The target is AIG2-like protein C from Arabidopsis thaliana: MLSGKAAYDLFVYGSLQEPEVVYVLLNRVPDHVSAVLSGFHRFRLKGRVYPTILPDGTGKVNGKVLKGITDDELKMLDEFEDVEYDRKTVEVMLTDTSEKLQVETYVWKNKDDPDLYGEWDFEEWRQHDKEDFVTATKKFLENRRLPEAKTRMDTFKTFFKQDLENGKPLDS

The starting design is a 68-residue helical minibinder: SRLTPEEVVELFRDELLEEYRLFYPFKGEAARYFVELAAVRAIVEYEGREPSEEEIEAIYERVRRLAQ

Here is the predicted structure of the unmutated complex.
Amino acid sequence: MLSGKAAYDLFVYGSLQEPEVVYVLLNRVPDHVSAVLSGFHRFRLKGRVYPTILPDGTGKVNGKVLKGITDDELKMLDEFEDVEYDRKTVEVMLTDTSEKLQVETYVWKNKDDPDLYGEWDFEEWRQHDKEDFVTATKKFLENRRLPEAKTRMDTFKTFFKQDLENGKPLDS
Amino acid sequence: SRLTPEEVVELFRDELLEEYRLFYPFKGEAARYFVELAAVRAIVEYEGREPSEEEIEAIYERVRRLAQ
């Protein structure tokens, strides 16, 4: 039996539903299809413009499956979601075909987080927050540390040199 | 002449808070990353030394509390 790796399918339900955000992170927009994740609720987070999900027996979350995500792309997305989320395998139903599919998704790590509230709305985010979200994401990518920085000083040495080269503050 | 974490936050208050507030709504962990980098930069430029991880963490926690 061969141990080949297949590409991943990723269910996204927040800002990654927006093609512009995906393009900024991956330099392409993967094929995608509409899907529903049952048994979860999509929460707002106090002080943030992005959502999360957690299990909720009667809830449903509308989103998209991004198809054919590579290993390198998944590592980038894991870095982008960082410590706030766990990546989990879930089952979604494709809205066009009613086919069920096992996919990866990002689930909130802290199930008892007091910041969780309400219900997050994609169209509201797209109209009010998308532009600023894209701008902040670009700044993050321009300045993110290289993989596996061990200390703050290691991170600074990498980032400080980049700062000096790319946008040093000057006045004369 | 070595600044304490509290003195660093008082001296560079506006810069550190601006970094926190710029990123926290859009990616909460990015706020920590950029505040910590700004704190390292402040100490390197102001005191000419490399800060410890303990100092940087203390500065970040102070900034986070102030930003509430």
């Amino acid at each position: 039996m061969l141990s080949g790796k297949a590409a991943y399918d990723l269910f996204v339900y927040g800002s990654l539903q927006e093609p512009e955000v995906v393009y900024v992170l991956l330099n392409r927009v993967p094929d995608h299809v509409s899907a529903v994740l049952s048994g979860f609720h999509r929460f707002r987070l106090k002080g943030r413009v992005y959502p999360t999900i957690l299990p909720d027996g009667t809830g449903k979350v509308n989103g998209k499956v991004l198809k054919g995500i590579t290993d390198d792309e998944l590592k980038m997305l894991d870095e982008f979601e960082d410590v706030e989320y766990d990546r989990k395998t879930v089952e979604v139903m494709l809205t066009d075909t009613s086919e069920k599919l096992q996919v990866e998704t990002y689930v909130w790590k802290n199930k008892d987080d007091p910041d969780l509230y309400g219900e997050w709305d994609f169209e509201e985010w797209r109209q009010h927050d998308k532009e600023d979200f894209v701008t902040a994401t670009k700044k993050f990518l321009e300045n993110r540390r290289l993989p596996e920085a061990k200390t703050r000083m290691d991170t600074f040495k990498t980032f400080f040199k980049q700062d000096l080269e790319n946008g040093k503050p000057l006045d004369s | 002449s070595r600044l304490t974490p509290e003195e660093v936050v008082e001296l560079f208050r506006d810069e550190l808070l601006e970094e926190y507030r710029l990123f926290y709504p859009f990616k909460g962990e990015a706020a920590r990353y950029f505040v910590e980098l700004a704190a390292v930069r402040a100490i390197v430029e102001y005191e000419g030394r490399e800060p410890s991880e303990e100092e940087i963490e203390a500065i970040y926690e102070r900034v986070r509390r102030l930003a509430q």

The site on the target combines a largely nonpolar helical patch (F80, F133, A136, T137, F140), loops at G47–Y50 and D82–E84, and a stretch around E148 and R152. All structures and outcomes here are computed rather than measured. Each binder mutant is made from, and compared with, the best design so far, called the parent.

Q: How does Y33->Q + L37->F affect recognition of the target?

A: Predicted recognition is essentially the same, so the parent stays. In the binder's second helix, Q33 trades a hydrogen bond to the target's N143 backbone for one to D82. F37 still meets target F156 but leaves T155, and the shifted binder loses its salt bridge to target R152.

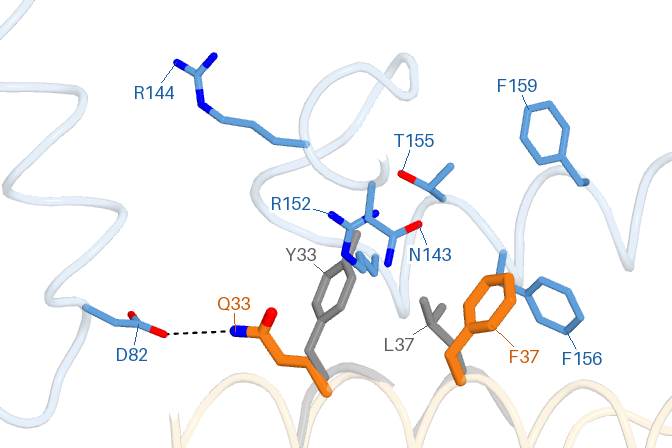
Y33->Q + L37->F near target D82, N143 and F156, with old side chains gray, new ones orange and target residues blue. Each close-up shows one of several predicted models, with close polar atoms joined by dashes; the text follows the consensus of the predictions, so the two can differ.

Q: Does V40->I + E50->K make the binder stickier?

A: No, it is predicted to be about equally sticky, and neither mutation is kept. In the parent, V40 lies against target R152, M153 and F156, and loop residue E50 touches target M153. The mutant cannot be placed reliably, so its contacts offer no explanation.

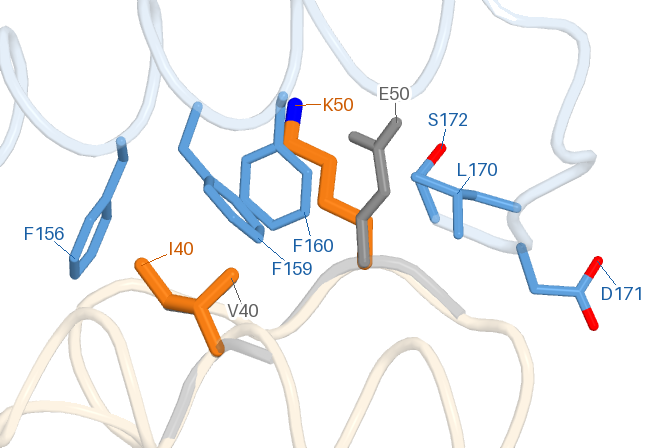
V40->I + E50->K near target F156, F159 and F160, with the parent overlaid on the new pose.

Q: Would K27->F + Y33->S bind better or worse than the parent?

A: Far better, by prediction, and it becomes the parent. At the end of the first helix, K27 touched target F80 and F140 and hydrogen-bonded to the F80 backbone. In a shifted pose, F27 nestles among target F80, A136, T137 and F140, while S33 gives up the tyrosine's contacts. A ring probably suits this greasy patch better than a charge, though the two mutations are not tested separately.

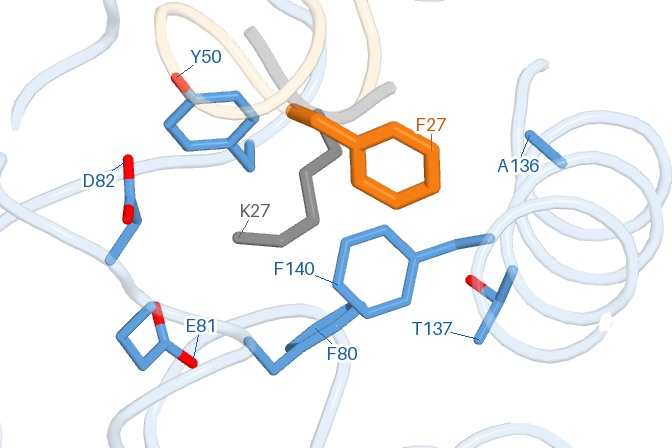
K27->F beside target F80, A136, T137 and F140.

Q: What does E29->A + S33->F do to recognition?

A: It looks much the same in the model, and the parent stands. The binder shifts, A29 makes a backbone hydrogen bond to target E84, and F33 reaches target N143, R144, T155, F156 and F159. The added contact brings no clear benefit.

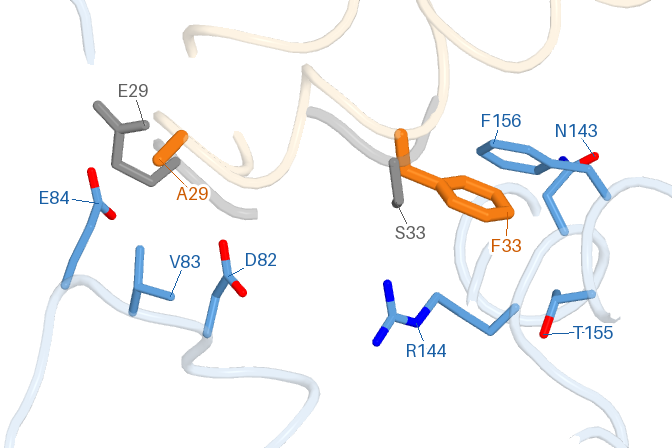
E29->A + S33->F with target E84, N143, R144 and F156.

Q: Is the binder stickier with F23->Y + F26->L?

A: No, predicted stickiness is about equal, so the pair is set aside. In the first helix, Y23 keeps target A136 but loses K139, and the smaller L26 keeps target D132 and F133 but loses V49 and A136. New hydrogen bonds to target D82 and R152 may compensate.

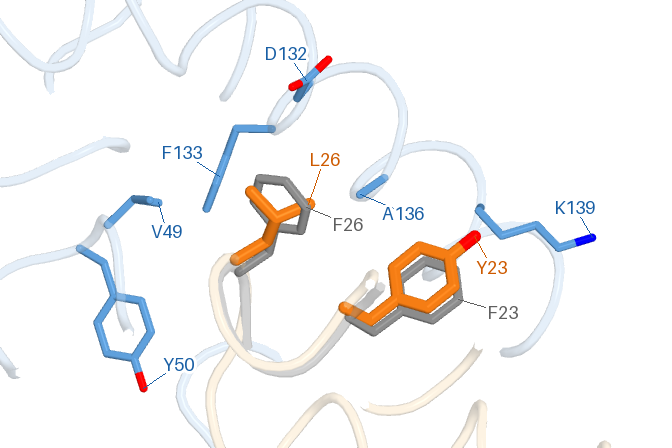
F23->Y + F26->L facing target V49, F133, A136 and K139.

Q: Would F27->Y + P51->M bind better or worse than the parent?

A: Neither; computed binding is similar, and the parent remains. Y27 stays against target F80 and F140 and hydrogen-bonds to T137, suggesting that the patch accepts a ring with a hydroxyl. M51, in a binder loop, only grazes target A149 and K150.

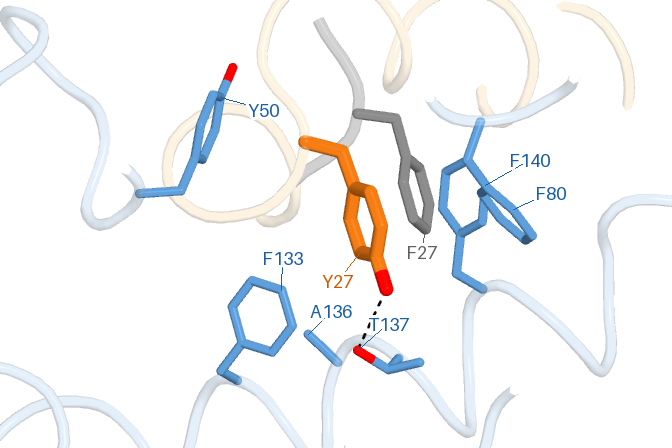
F27->Y among target F80, T137 and F140.

Q: Could you explain the effect of P25->E + F26->M on recognition?

A: Predicted recognition suffers, and both are dropped. E25 preserves the backbone hydrogen bond with target V49, and M26 keeps the phenylalanine's neighbours, but binder F27 loses target F140. Replacing two fairly rigid residues with flexible ones may loosen this end of the helix.

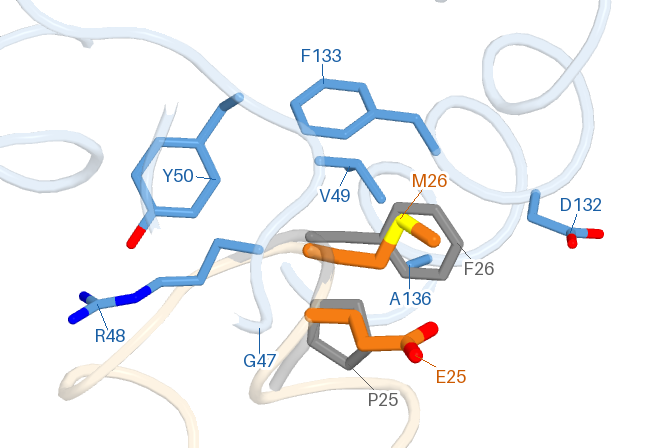
P25->E + F26->M next to target V49, D132, F133 and A136.

Q: Does Y24->W + V44->L make the binder stickier?

A: No, it is modelled as about equally sticky and is not kept. W24 still rests on target R48, without the tyrosine's hydrogen bond, so a ring may be enough there. L44, in the second helix, merely brushes target F156, which valine lay against.

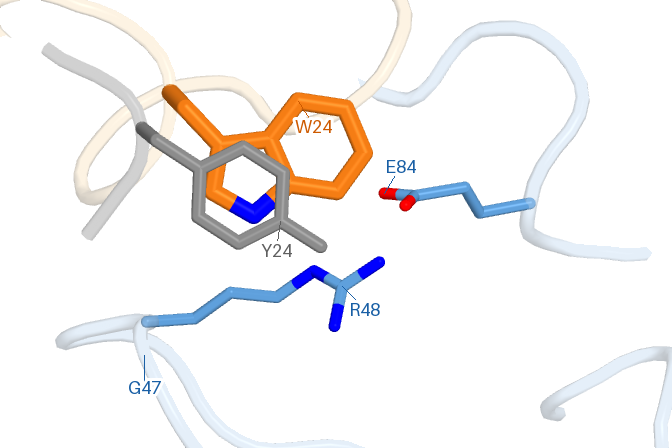
Y24->W beside target G47, R48 and E84.

Q: Would Y24->R + F27->K bind better or worse than the parent?

A: Far worse, by prediction, so the parent stays. No reliable pose emerges, but the old contacts suggest why: arginine would bring a positive charge toward target R48, and lysine would replace the ring lying against target F80 and F140.

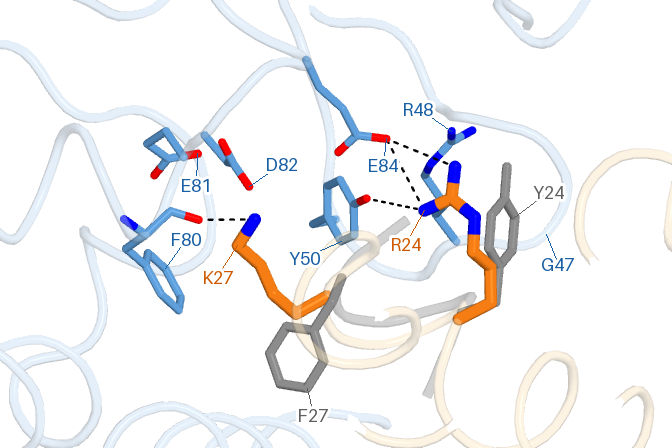
Y24->R + F27->K with target R48, Y50 and F80.

Q: How does G28->P + V44->R affect recognition?

A: Predicted recognition suffers greatly, and the pair is discarded. In the parent, G28 links the first two helices and hydrogen-bonds through its backbone to target Y50, while V44 touches target F156. Proline may distort the turn, and arginine may suit that nonpolar neighbour poorly, but the mutant's placement is too uncertain to tell.

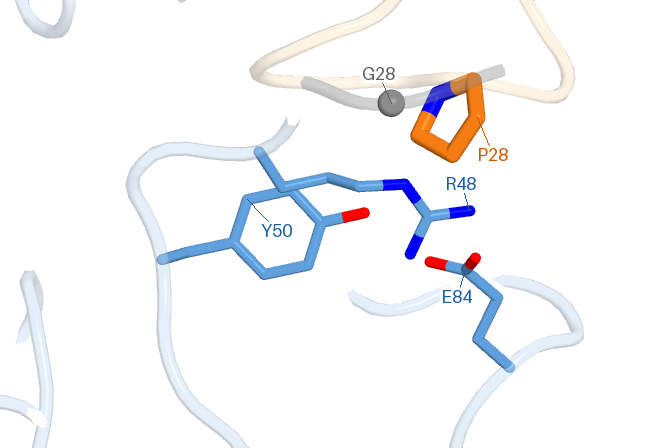
G28->P near target R48, Y50 and E84.

Q: Does F34->S + E53->W give a stickier binder?

A: No, expected stickiness is about the same, and the parent is retained. The small S34 keeps target F140 but loses K139 and N143. As the pose shifts, W53 in the third helix settles against target R152 and M153, perhaps offsetting the loss.

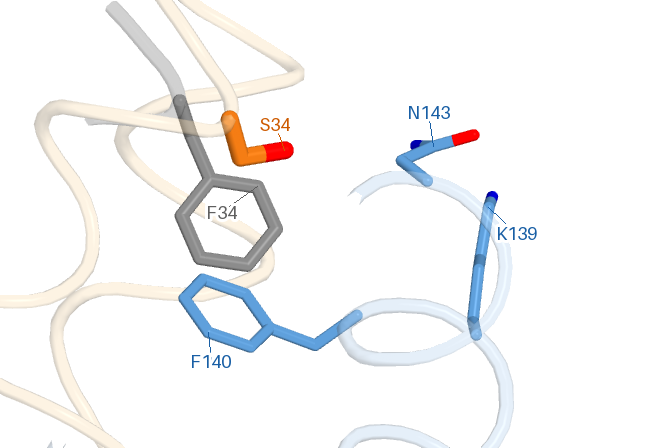
F34->S facing target K139, F140 and N143.

Q: Would F27->I + E50->W bind better or worse than the parent?

A: Worse, in the prediction, so neither carries forward. I27 touches target F80, F133 and A136 but misses T137 and F140, and binder G28 loses its bond to target Y50. W50 gains target K157, F160, L164 and N166. A branched side chain may fill the patch less well than a ring, or the tryptophan may draw the binder out of position.

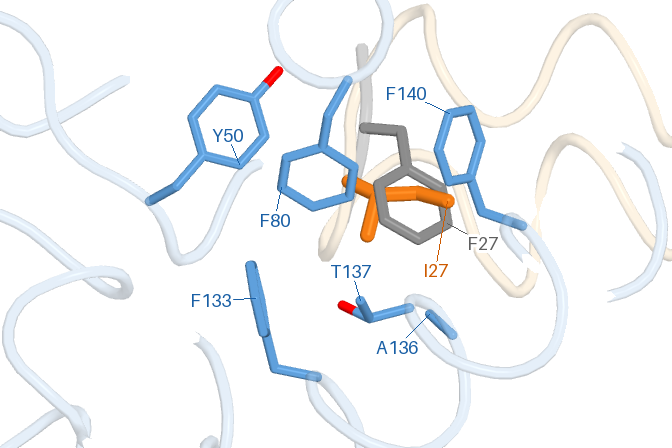
F27->I among target F80, F133, A136 and F140.

Q: What happens to recognition with F27->K + E36->K?

A: It is predicted to fall sharply, and the parent stays. The mutant has no dependable pose. It removes the ring from the nonpolar patch and reverses the charge that paired with target R152, and either could contribute.

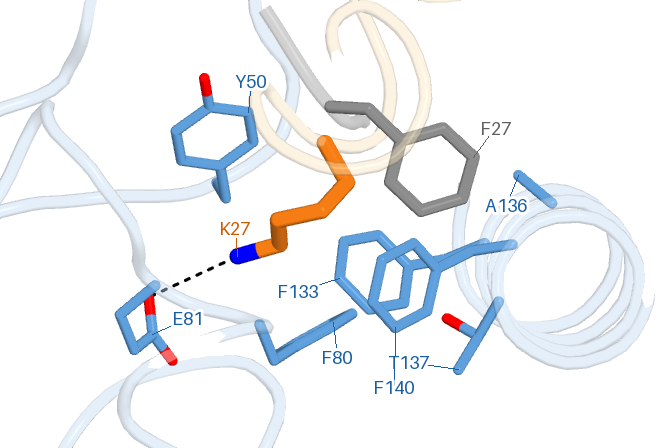
F27->K with target F80, A136, T137 and F140.

Q: Does Y24->H + V44->A make the binder stickier?

A: Yes, slightly stickier by prediction, and this becomes the parent. H24 leans on target R48 without the former hydrogen bond, and A44 lets go of target F156. Binder A30 gains a backbone hydrogen bond to target D82, but the contacts do not clearly explain the gain.

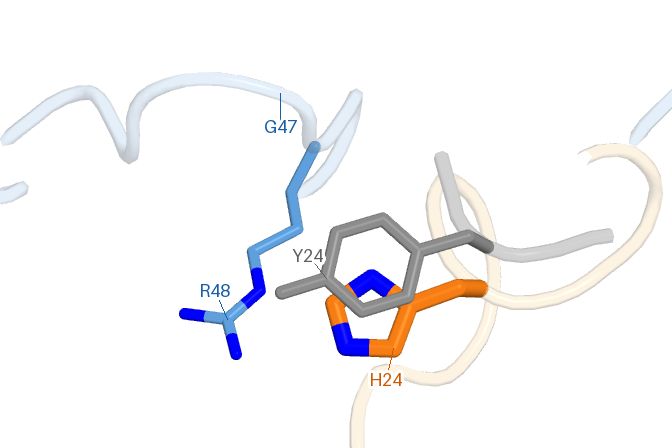
Y24->H beside target G47 and R48.

Q: Would H24->R + A44->R bind better or worse than the parent?

A: Probably worse, the prediction suggests, so it is not kept. R44 forms a salt bridge with target E148, but R24 now sits near target R48, and binder R32 near target R152. Repulsion between these positive charges may outweigh the new bridge.

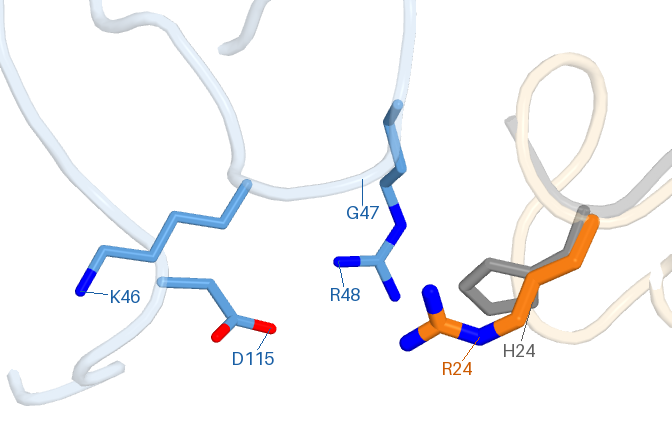
H24->R near target K46, R48 and D115.

Q: How does H24->Y + E29->A affect recognition?

A: Predicted recognition improves, making this the parent. Y24 restores the hydrogen bond to target R48. With a shift in pose, A29 at the start of the second helix leaves target V83 and makes a backbone hydrogen bond to target E84. Removing a negative charge beside this acidic loop plausibly helps, although the same mutation brought no clear gain alongside S33->F.

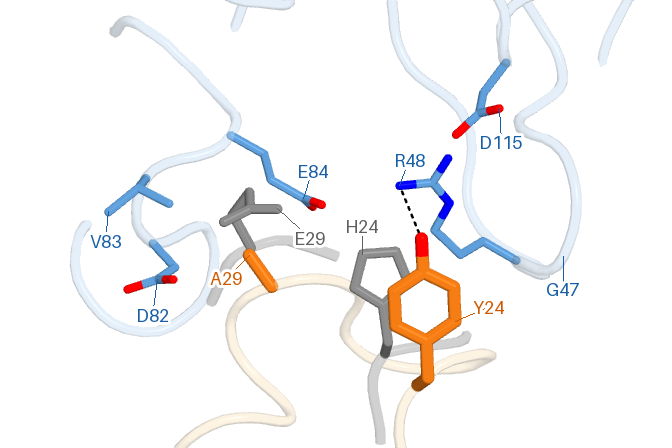
H24->Y + E29->A with target R48, D82, V83 and E84.

Q: Is the binder stickier with E36->Y + L37->Y?

A: No, it is predicted to be about as sticky, and the parent stays. Y36 replaces the salt bridge to target R152 with a hydrogen bond and packing. Y37 moves from target N143, L146 and E148 to F156, F159 and a hydrogen bond with D163, apparently an even trade.

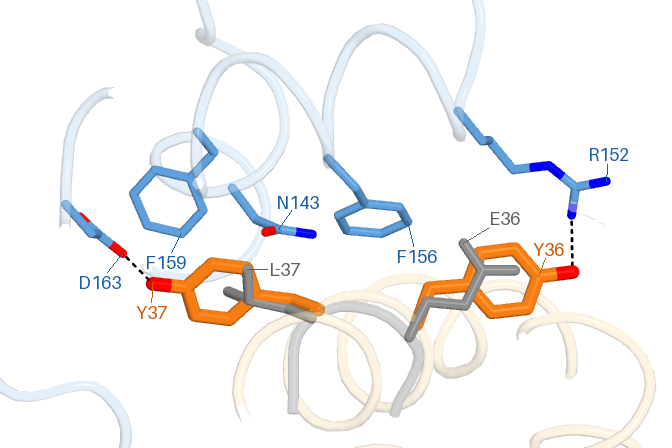
E36->Y + L37->Y near target R152, F156, F159 and D163, with the parent overlaid on the new pose.

The best design overall carries K27->F + E29->A + Y33->S + V44->A. It is predicted to bind far better than the start, with moderate confidence in its modelled interface.

Its sequence is: SRLTPEEVVELFRDELLEEYRLFYPFFGAAARSFVELAAVRAIAEYEGREPSEEEIEAIYERVRRLAQ

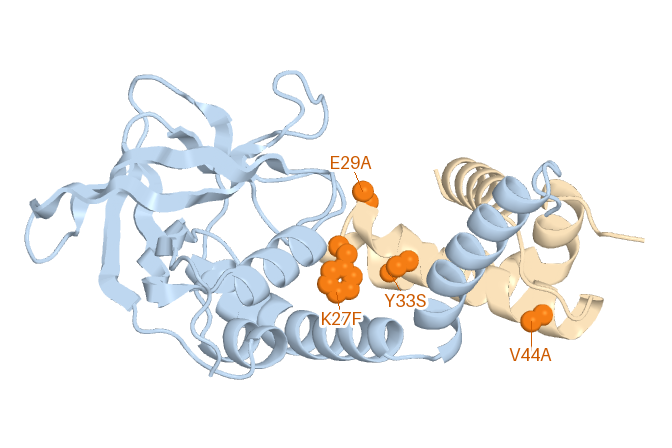
The final complex, with the target pale blue, the binder pale orange and side chains that differ from the start as orange spheres.

The predictions favor an interface centred on the end of the binder's first helix and the following turn. Position 27 does best with an aromatic ring, F or Y, against target F80, T137 and F140. Binder F26 covers target V49, D132, F133 and A136, though leucine is tolerated. Position 24 suits a ring against target R48, with tyrosine adding a hydrogen bond. Binder P25, G28 and A29 use their backbones to bond with target V49, Y50 and E84, respectively.

Farther along, binder F34 and L37 lie near target N143, E36 and E53 pair with target R152, and binder R41 pairs with target E148. This region seems more forgiving, and larger aromatic residues there bring no clear gain. The predictions argue against lysine or isoleucine at 27, arginine at 24 or 44, proline at 28, lysine at 36, and P25->E + F26->M, although each mutation came with a partner, so its individual share is uncertain.